Designing a minibinder for a lipocalin-like protein

The binder covers a surface made of a helix, several polar loops and a strand valine on the lipocalin-like domain-containing protein from Candidatus Magasanikbacteria. All structures and binding effects here are computed predictions, with no experimental measurement behind them.

Target sequence: MKSKQEKICLKGIWKFTIRDAKTGLVKCVQTYKNLIPTVGRTLIANNLTDASPDNAPRINYVALGTGTNVPANSDTQLQTESYRNQTASETNANNIAYVTGFFGAAECNGTYREAGLFSNGTGAANSGVLVSRVAINVTKSNTETLTIDWTLTIS

Starting binder, 64 residues with three helices: DRSIFQQYQTFVGQNPELNDRFHAEYVARYAAFEAENPDPSDAEATAFFLEFAEEFIERVRREQ

Folding the sequences together gives this model.
Amino acid sequence: MKSKQEKICLKGIWKFTIRDAKTGLVKCVQTYKNLIPTVGRTLIANNLTDASPDNAPRINYVALGTGTNVPANSDTQLQTESYRNQTASETNANNIAYVTGFFGAAECNGTYREAGLFSNGTGAANSGVLVSRVAINVTKSNTETLTIDWTLTIS
Amino acid sequence: DRSIFQQYQTFVGQNPELNDRFHAEYVARYAAFEAENPDPSDAEATAFFLEFAEEFIERVRREQ
Repeated sequence: MKSKQEKICLKGIWKFTIRDAKTGLVKCVQTYKNLIPTVGRTLIANNLTDASPDNAPRINYVALGTGTNVPANSDTQLQTESYRNQTASETNANNIAYVTGFFGAAECNGTYREAGLFSNGTGAANSGVLVSRVAINVTKSNTETLTIDWTLTIS
Repeated sequence: DRSIFQQYQTFVGQNPELNDRFHAEYVARYAAFEAENPDPSDAEATAFFLEFAEEFIERVRREQ
């Protein structure tokens, strides 16, 4: 097959699941399409050529914020980061990457308008390389838990 | 030794003060770039990012 030029698509989806903290019953599920900004796309290309184990390109932080500006290719941070946790799991199967974040009842309570995933981050706000950013409208209270499932399909 | 992007990941990305400064400058520079180069391709945007990152890192190292 030589008649067409290859075009690779990166499709990211964010899923936010709010559960009652005591019963575990699902209260709300919201799904959003994401933006992978320039730095996130550059990270992906770098991962193919980075031979150093000291550069840990794996996504390791998920963050929520209150900024309301529209996600843009030039983003390197959230607009107003409020809370972050280390990701709970990072796996892949076939052509799909999976990342899960979790916030318990005492964590990350409020109304959030943005979320982001960071590679090679620390506990400091906005640290790491921004892999994906999404505009959202998610409210979580201290009687609830929040699970974030992010999938990236490379096709 | 290390590529510019690898230096961005470590030197800038793991230092909150530098990361905040990087972001503020990059956003302003990208806006100017986009005004002169509307609808930039992914390759053009990536090249711009790496050129800015190289300049930023060099400038910060001279300050230290």

Each round mutates the parent sequence, the best binder so far, and only improved variants are carried forward. Residues belong to the binder unless identified as the target's.

Problem: What does tyrosine in place of Phe49 do in helix 3?

Solution: It is expected to reduce affinity greatly. Phe49 rests against target Val39, whereas the variant has no reliable placement. The added hydroxyl may suit this nonpolar contact poorly.

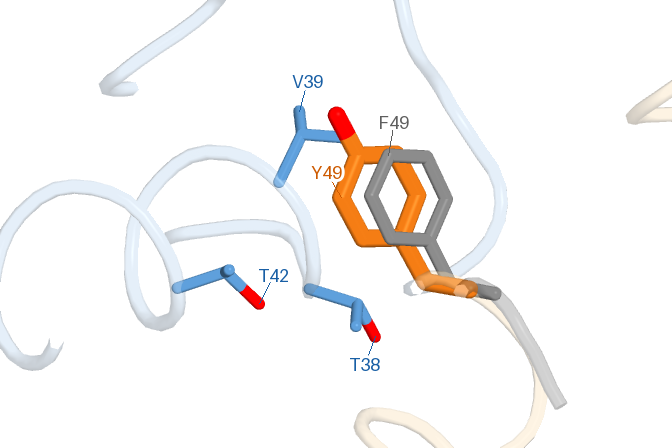
Tyrosine (new, orange) in place of Phe49 (old, gray), with target Thr38, Val39 and Thr42 (blue). Dashes in these pictures mark polar contacts in a single prediction; the text counts only contacts that most of the models share.

Problem: What about asparagine in place of Gln6 and isoleucine in place of Tyr8, in helix 1?

Solution: A large reduction in affinity is expected. Gln6 hydrogen-bonds to target Asp50, and Tyr8 covers target Val39 and Val129. The variant's position is uncertain; either shorter side chain might fail to reach its partners.

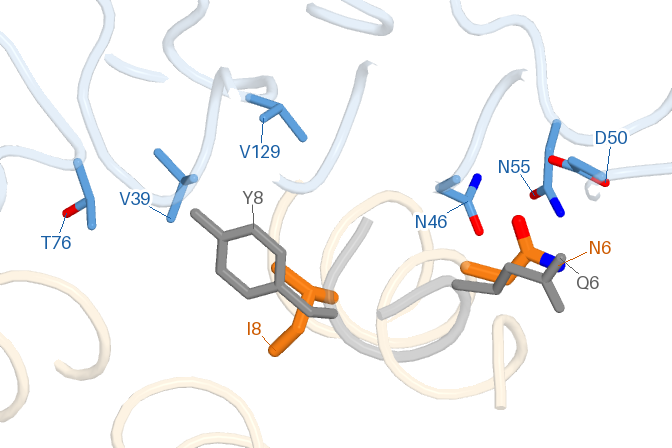
Asparagine and isoleucine in place of Gln6 and Tyr8, overlaid on the parent pose near target Val39, Asp50 and Val129.

Problem: How does arginine in place of Gln6 fare?

Solution: Predicted affinity stays about the same. The hydrogen bond to target Asp50 becomes a salt bridge, whose benefit may be offset by stripping water from the charges.

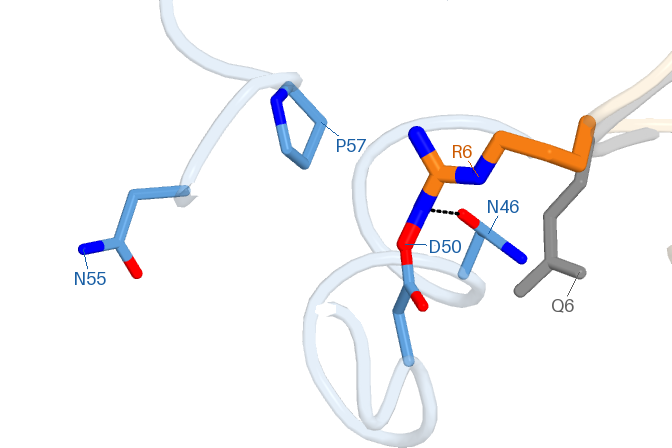
Arginine in place of Gln6, with target Asn46, Asp50 and Asn55.

Problem: What follows from serine in place of Asp20, in helix 2?

Solution: Little change in affinity is expected. Asp20 hydrogen-bonds to target Gln77, while serine only grazes target Gln77 and Asn126, suggesting that bond is dispensable here.

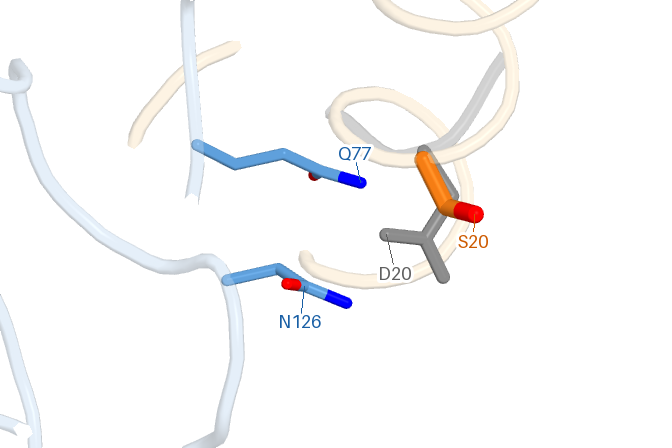
Serine in place of Asp20, with target Gln77 and Asn126.

Problem: And methionine in place of Phe5, in helix 1, with asparagine in place of Asp20?

Solution: The pair is expected to leave affinity much as it is. Methionine, also hydrophobic, covers the same target residues as Phe5: Thr42, Leu43, Asn46 and Val129. Asn20 keeps the bond to target Gln77 and adds target Asn126, while other contacts come and go.

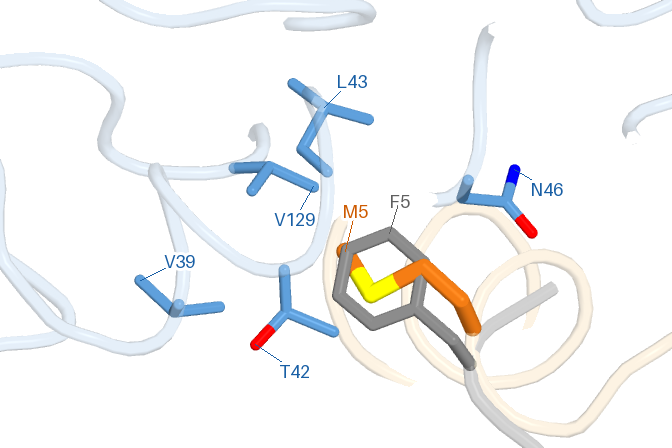
Methionine in place of Phe5, with target Thr42, Leu43, Asn46 and Val129.

Problem: What happens with arginine in place of Gln6 and, in helix 2, glutamine in place of His23?

Solution: These mutations are expected to enhance affinity, and both enter the parent sequence. Arg6 again pairs with target Asp50. Gln23 keeps histidine's contacts with target Asp75, Thr76 and Gln77, adding a hydrogen bond to that threonine's backbone. Since Arg6 alone is neutral, the flexible amide probably supplies the gain, alone or with Arg6.

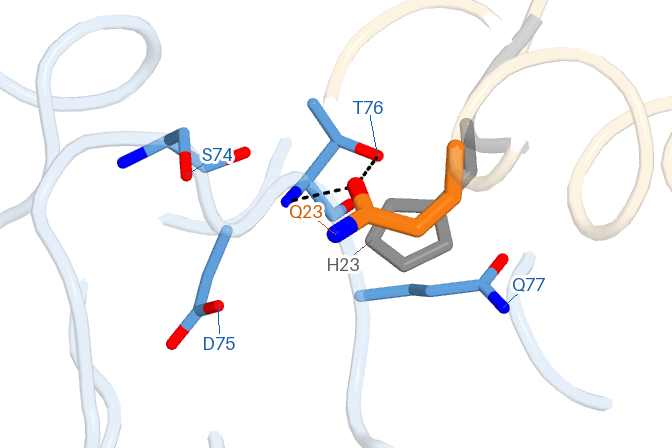
Glutamine in place of His23, with target Asp75, Thr76 and Gln77.

Problem: What comes of lysine in place of Gln14, in helix 1, and alanine in place of Asp20?

Solution: They are expected to reduce affinity. Gln14 now has no steady partner, and alanine cannot keep Asp20's bond to target Gln77. With no dependable pose and serine tolerated earlier, the cause is unclear.

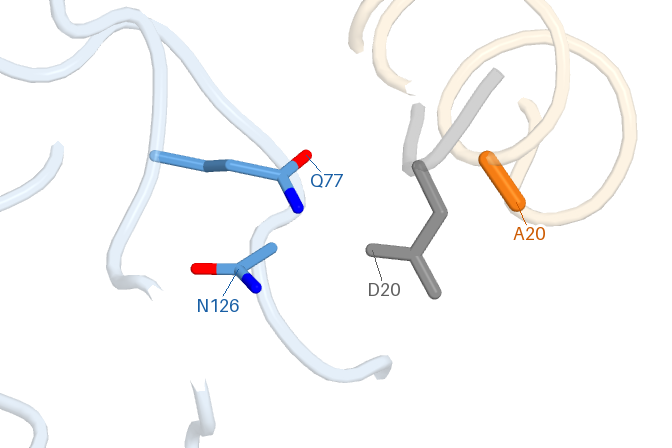
Alanine in place of Asp20, with target Gln77 and Asn126.

Problem: How about tryptophan in place of Tyr8 and, in helix 2, glutamine in place of Asn19?

Solution: Expected affinity holds steady. Tryptophan still covers target Val39 and Val129, and glutamine still bonds to the backbone of target Asn126, although Val12 loses its contacts.

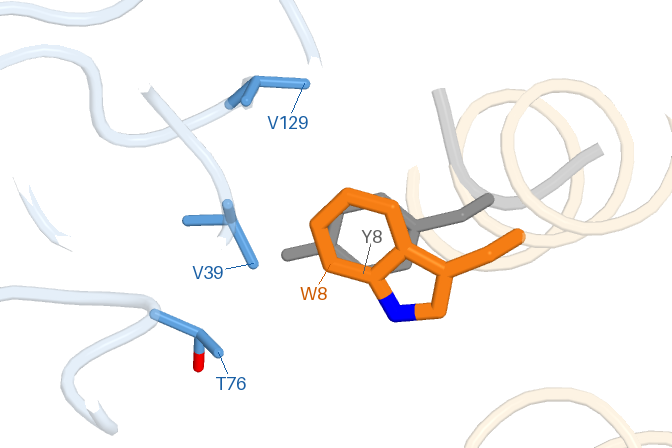
Tryptophan in place of Tyr8, with target Val39, Thr76 and Val129.

Problem: What do histidine in place of Phe22 (helix 2) and tyrosine in place of Thr46 (helix 3) do?

Solution: They are expected to reduce affinity sharply. Phe22 lies against target Thr76 and Thr46 against target Thr42, but the variant cannot be placed reliably. Histidine's polarity or tyrosine's bulk could be responsible.

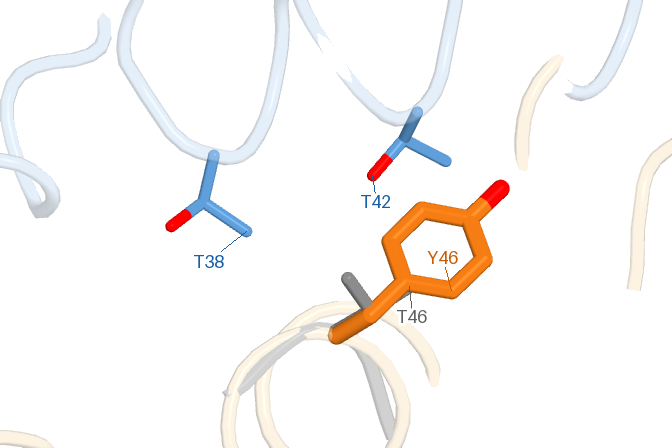
Tyrosine in place of Thr46, overlaid on the parent pose near target Thr38 and Thr42.

Problem: What about lysine in place of Arg2, in the opening loop, and tryptophan in place of Phe5?

Solution: Reduced affinity is expected. Arg2 has no lasting contact, whereas Phe5 nestles between the target's helix and its Val129. Tryptophan may be too large there, but the pose is uncertain and neither mutation is tested alone.

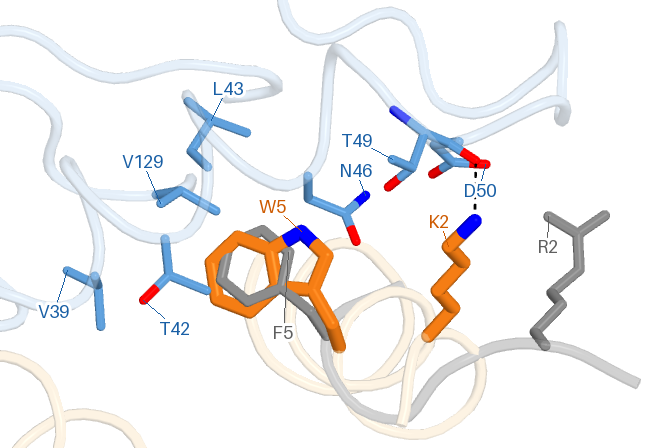
Lysine and tryptophan in place of Arg2 and Phe5, with target Leu43, Asn46, Asp50 and Val129.

Problem: What does arginine in place of Asn19 do?

Solution: Affinity is expected to stay similar. Arginine keeps the bond to target Asn126's backbone, adds one to target Ala125's and touches target Ser127. Contacts lost by Tyr8 and Val12 may cancel the gain.

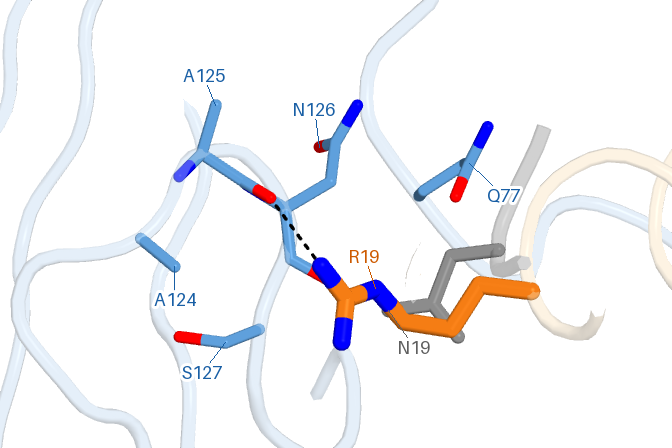
Arginine in place of Asn19, with target Ala125, Asn126 and Ser127.

Problem: And lysine in place of Asp20?

Solution: This mutation is expected to reduce affinity. Asp20 bonds to target Gln77, while the variant finds no convincing pose. Since serine and asparagine are tolerated in the earlier parent sequence, lysine's length or positive charge is a likelier cause than losing the acid.

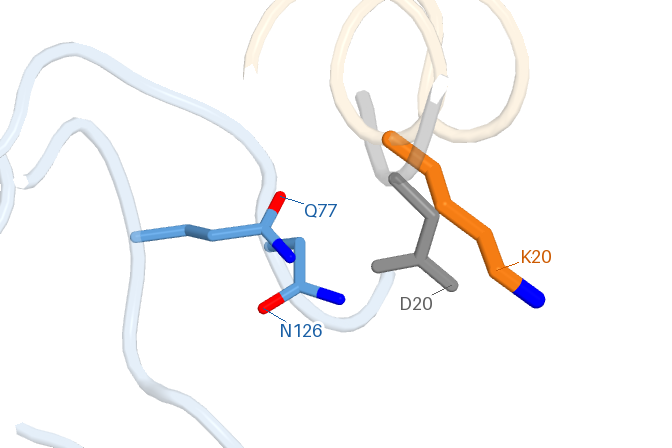
Lysine in place of Asp20, with target Gln77 and Asn126.

Problem: What follows from arginine in place of both Val12, in helix 1, and Asn19?

Solution: The pair is expected to enhance affinity greatly and joins the parent sequence. Val12 touches target Gly128 and Val129, bonding backbone to backbone with the glycine. Arg12 keeps that bond and adds hydrogen bonds to target Gln77 and the backbones of target Thr76, Asn126 and Gly128. Arg19 repeats its earlier contacts and is neutral alone, so the gain probably comes from Arg12's long, donor-rich side chain bridging the loops, perhaps helped by Arg19.

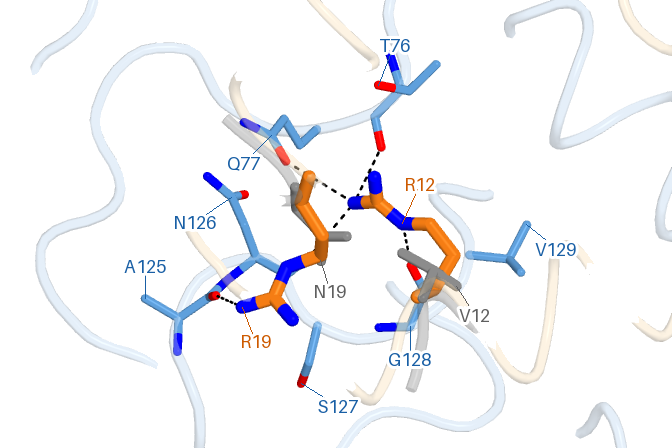
Arginines in place of Val12 and Asn19, with target Thr76, Gln77, Ala125, Asn126 and Gly128.

Problem: How do glutamate in place of Arg12 and histidine in place of Phe22 fare?

Solution: A steep reduction in affinity is expected. No trustworthy pose emerges. Glutamate cannot donate arginine's hydrogen bonds to backbone carbonyls, but histidine may also disturb Phe22's contact with target Thr76.

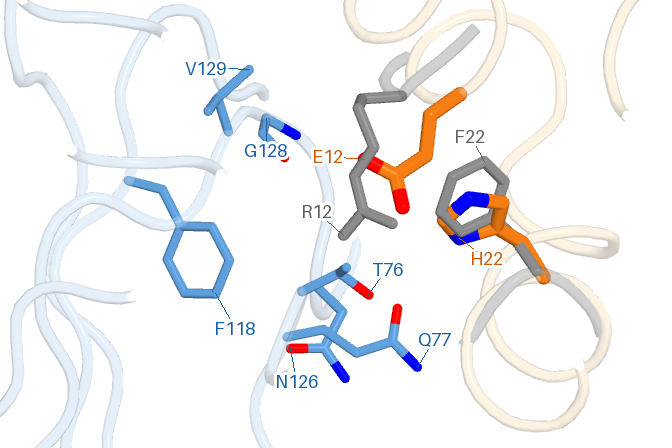
Glutamate and histidine in place of Arg12 and Phe22, overlaid on the parent pose near target Thr76, Gln77, Asn126 and Gly128.

Problem: What happens with glutamine in place of Arg19 and arginine in place of Gln23?

Solution: They are expected to reduce affinity greatly. Gln19 loses the backbone bonds to target Ala125 and Asn126, and Arg23 merely leans on target Gln77, giving up bonds to target Ser74 and Thr76. Arg12 also loses contacts, so the hold on both loops appears to loosen.

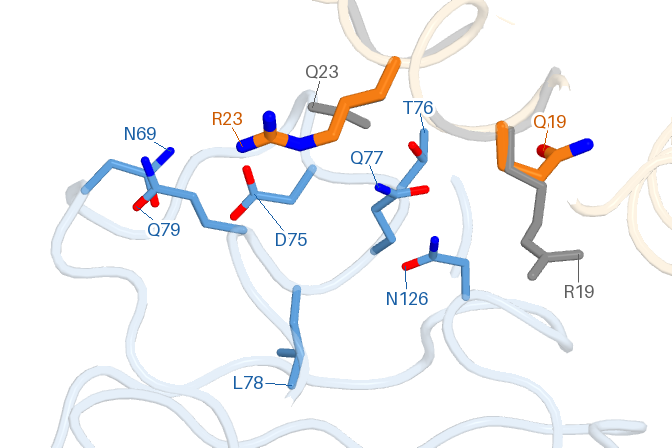
Glutamine and arginine in place of Arg19 and Gln23, with target Thr76, Gln77 and Asn126.

Problem: What about phenylalanine in place of Gln23 and, in helix 3, glutamate in place of Asp42?

Solution: Greatly reduced affinity is expected, and the pose is unresolved. Phenylalanine cannot make Gln23's hydrogen bonds, while the longer glutamate might upset Asp42's salt bridge with target Arg41. Either could matter.

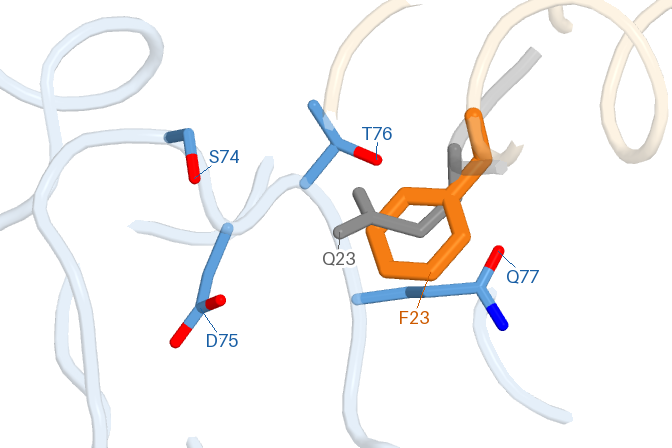
Phenylalanine in place of Gln23, with target Ser74, Thr76 and Gln77.

Problem: What does phenylalanine in place of Tyr26 do in helix 2?

Solution: It is expected to enhance affinity and is kept. Both rings rest on target Ser74 and Thr76, so local contacts do not explain the gain. The binder may settle more closely: Tyr30 reaches target Asn73, and Phe49 and Leu50 reach target Thr42, though Arg6 loses a salt bridge to target Asp54.

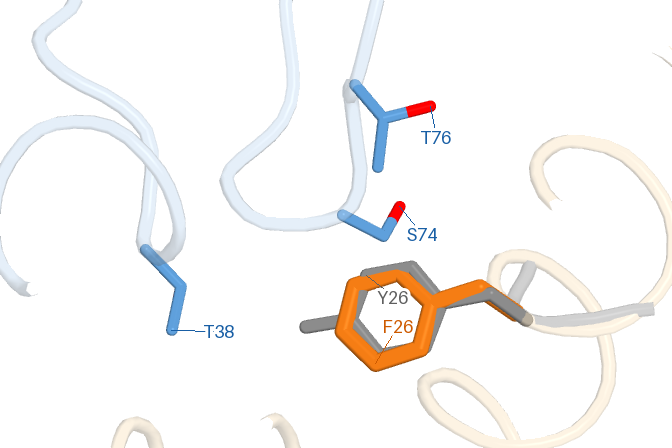
Phenylalanine in place of Tyr26, with target Thr38, Ser74 and Thr76.

The best design carries Arg6, Arg12, Arg19, Gln23 and Phe26, which together are expected to enhance affinity greatly over the start.

Final sequence: DRSIFRQYQTFRGQNPELRDRFQAEFVARYAAFEAENPDPSDAEATAFFLEFAEEFIERVRREQ

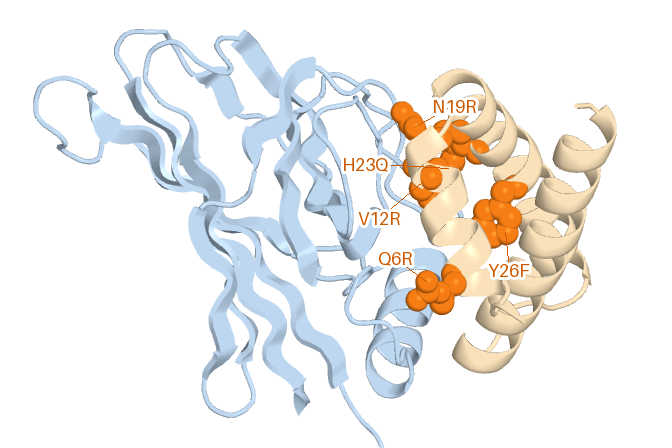
The final complex, with the target pale blue, the binder pale orange and mutated side chains as orange spheres.

The predictions favor hydrogen bonds to the target's loop backbones, above all from arginine at binder position 12 and glutamine at 23. Arg19 and Arg6 add contacts but no clear benefit alone. Nonpolar packing supplies much of the rest: Phe5, Tyr8 and Phe49 cover the patch around target Val39, Thr42 and Val129, while Phe22 and Phe26 meet target Thr76. Methionine at 5 and tryptophan at 8 appear tolerated, and Asp42 pairs with target Arg41.

The predictions disfavor a ring hydroxyl at 26 or 49 and lysine at 20, where small polar residues fit. Paired mutations also caution, less conclusively, against glutamate at 12, histidine at 22, arginine or phenylalanine at 23, shorter side chains at 6 and 8, and extra bulk at 5 or 46.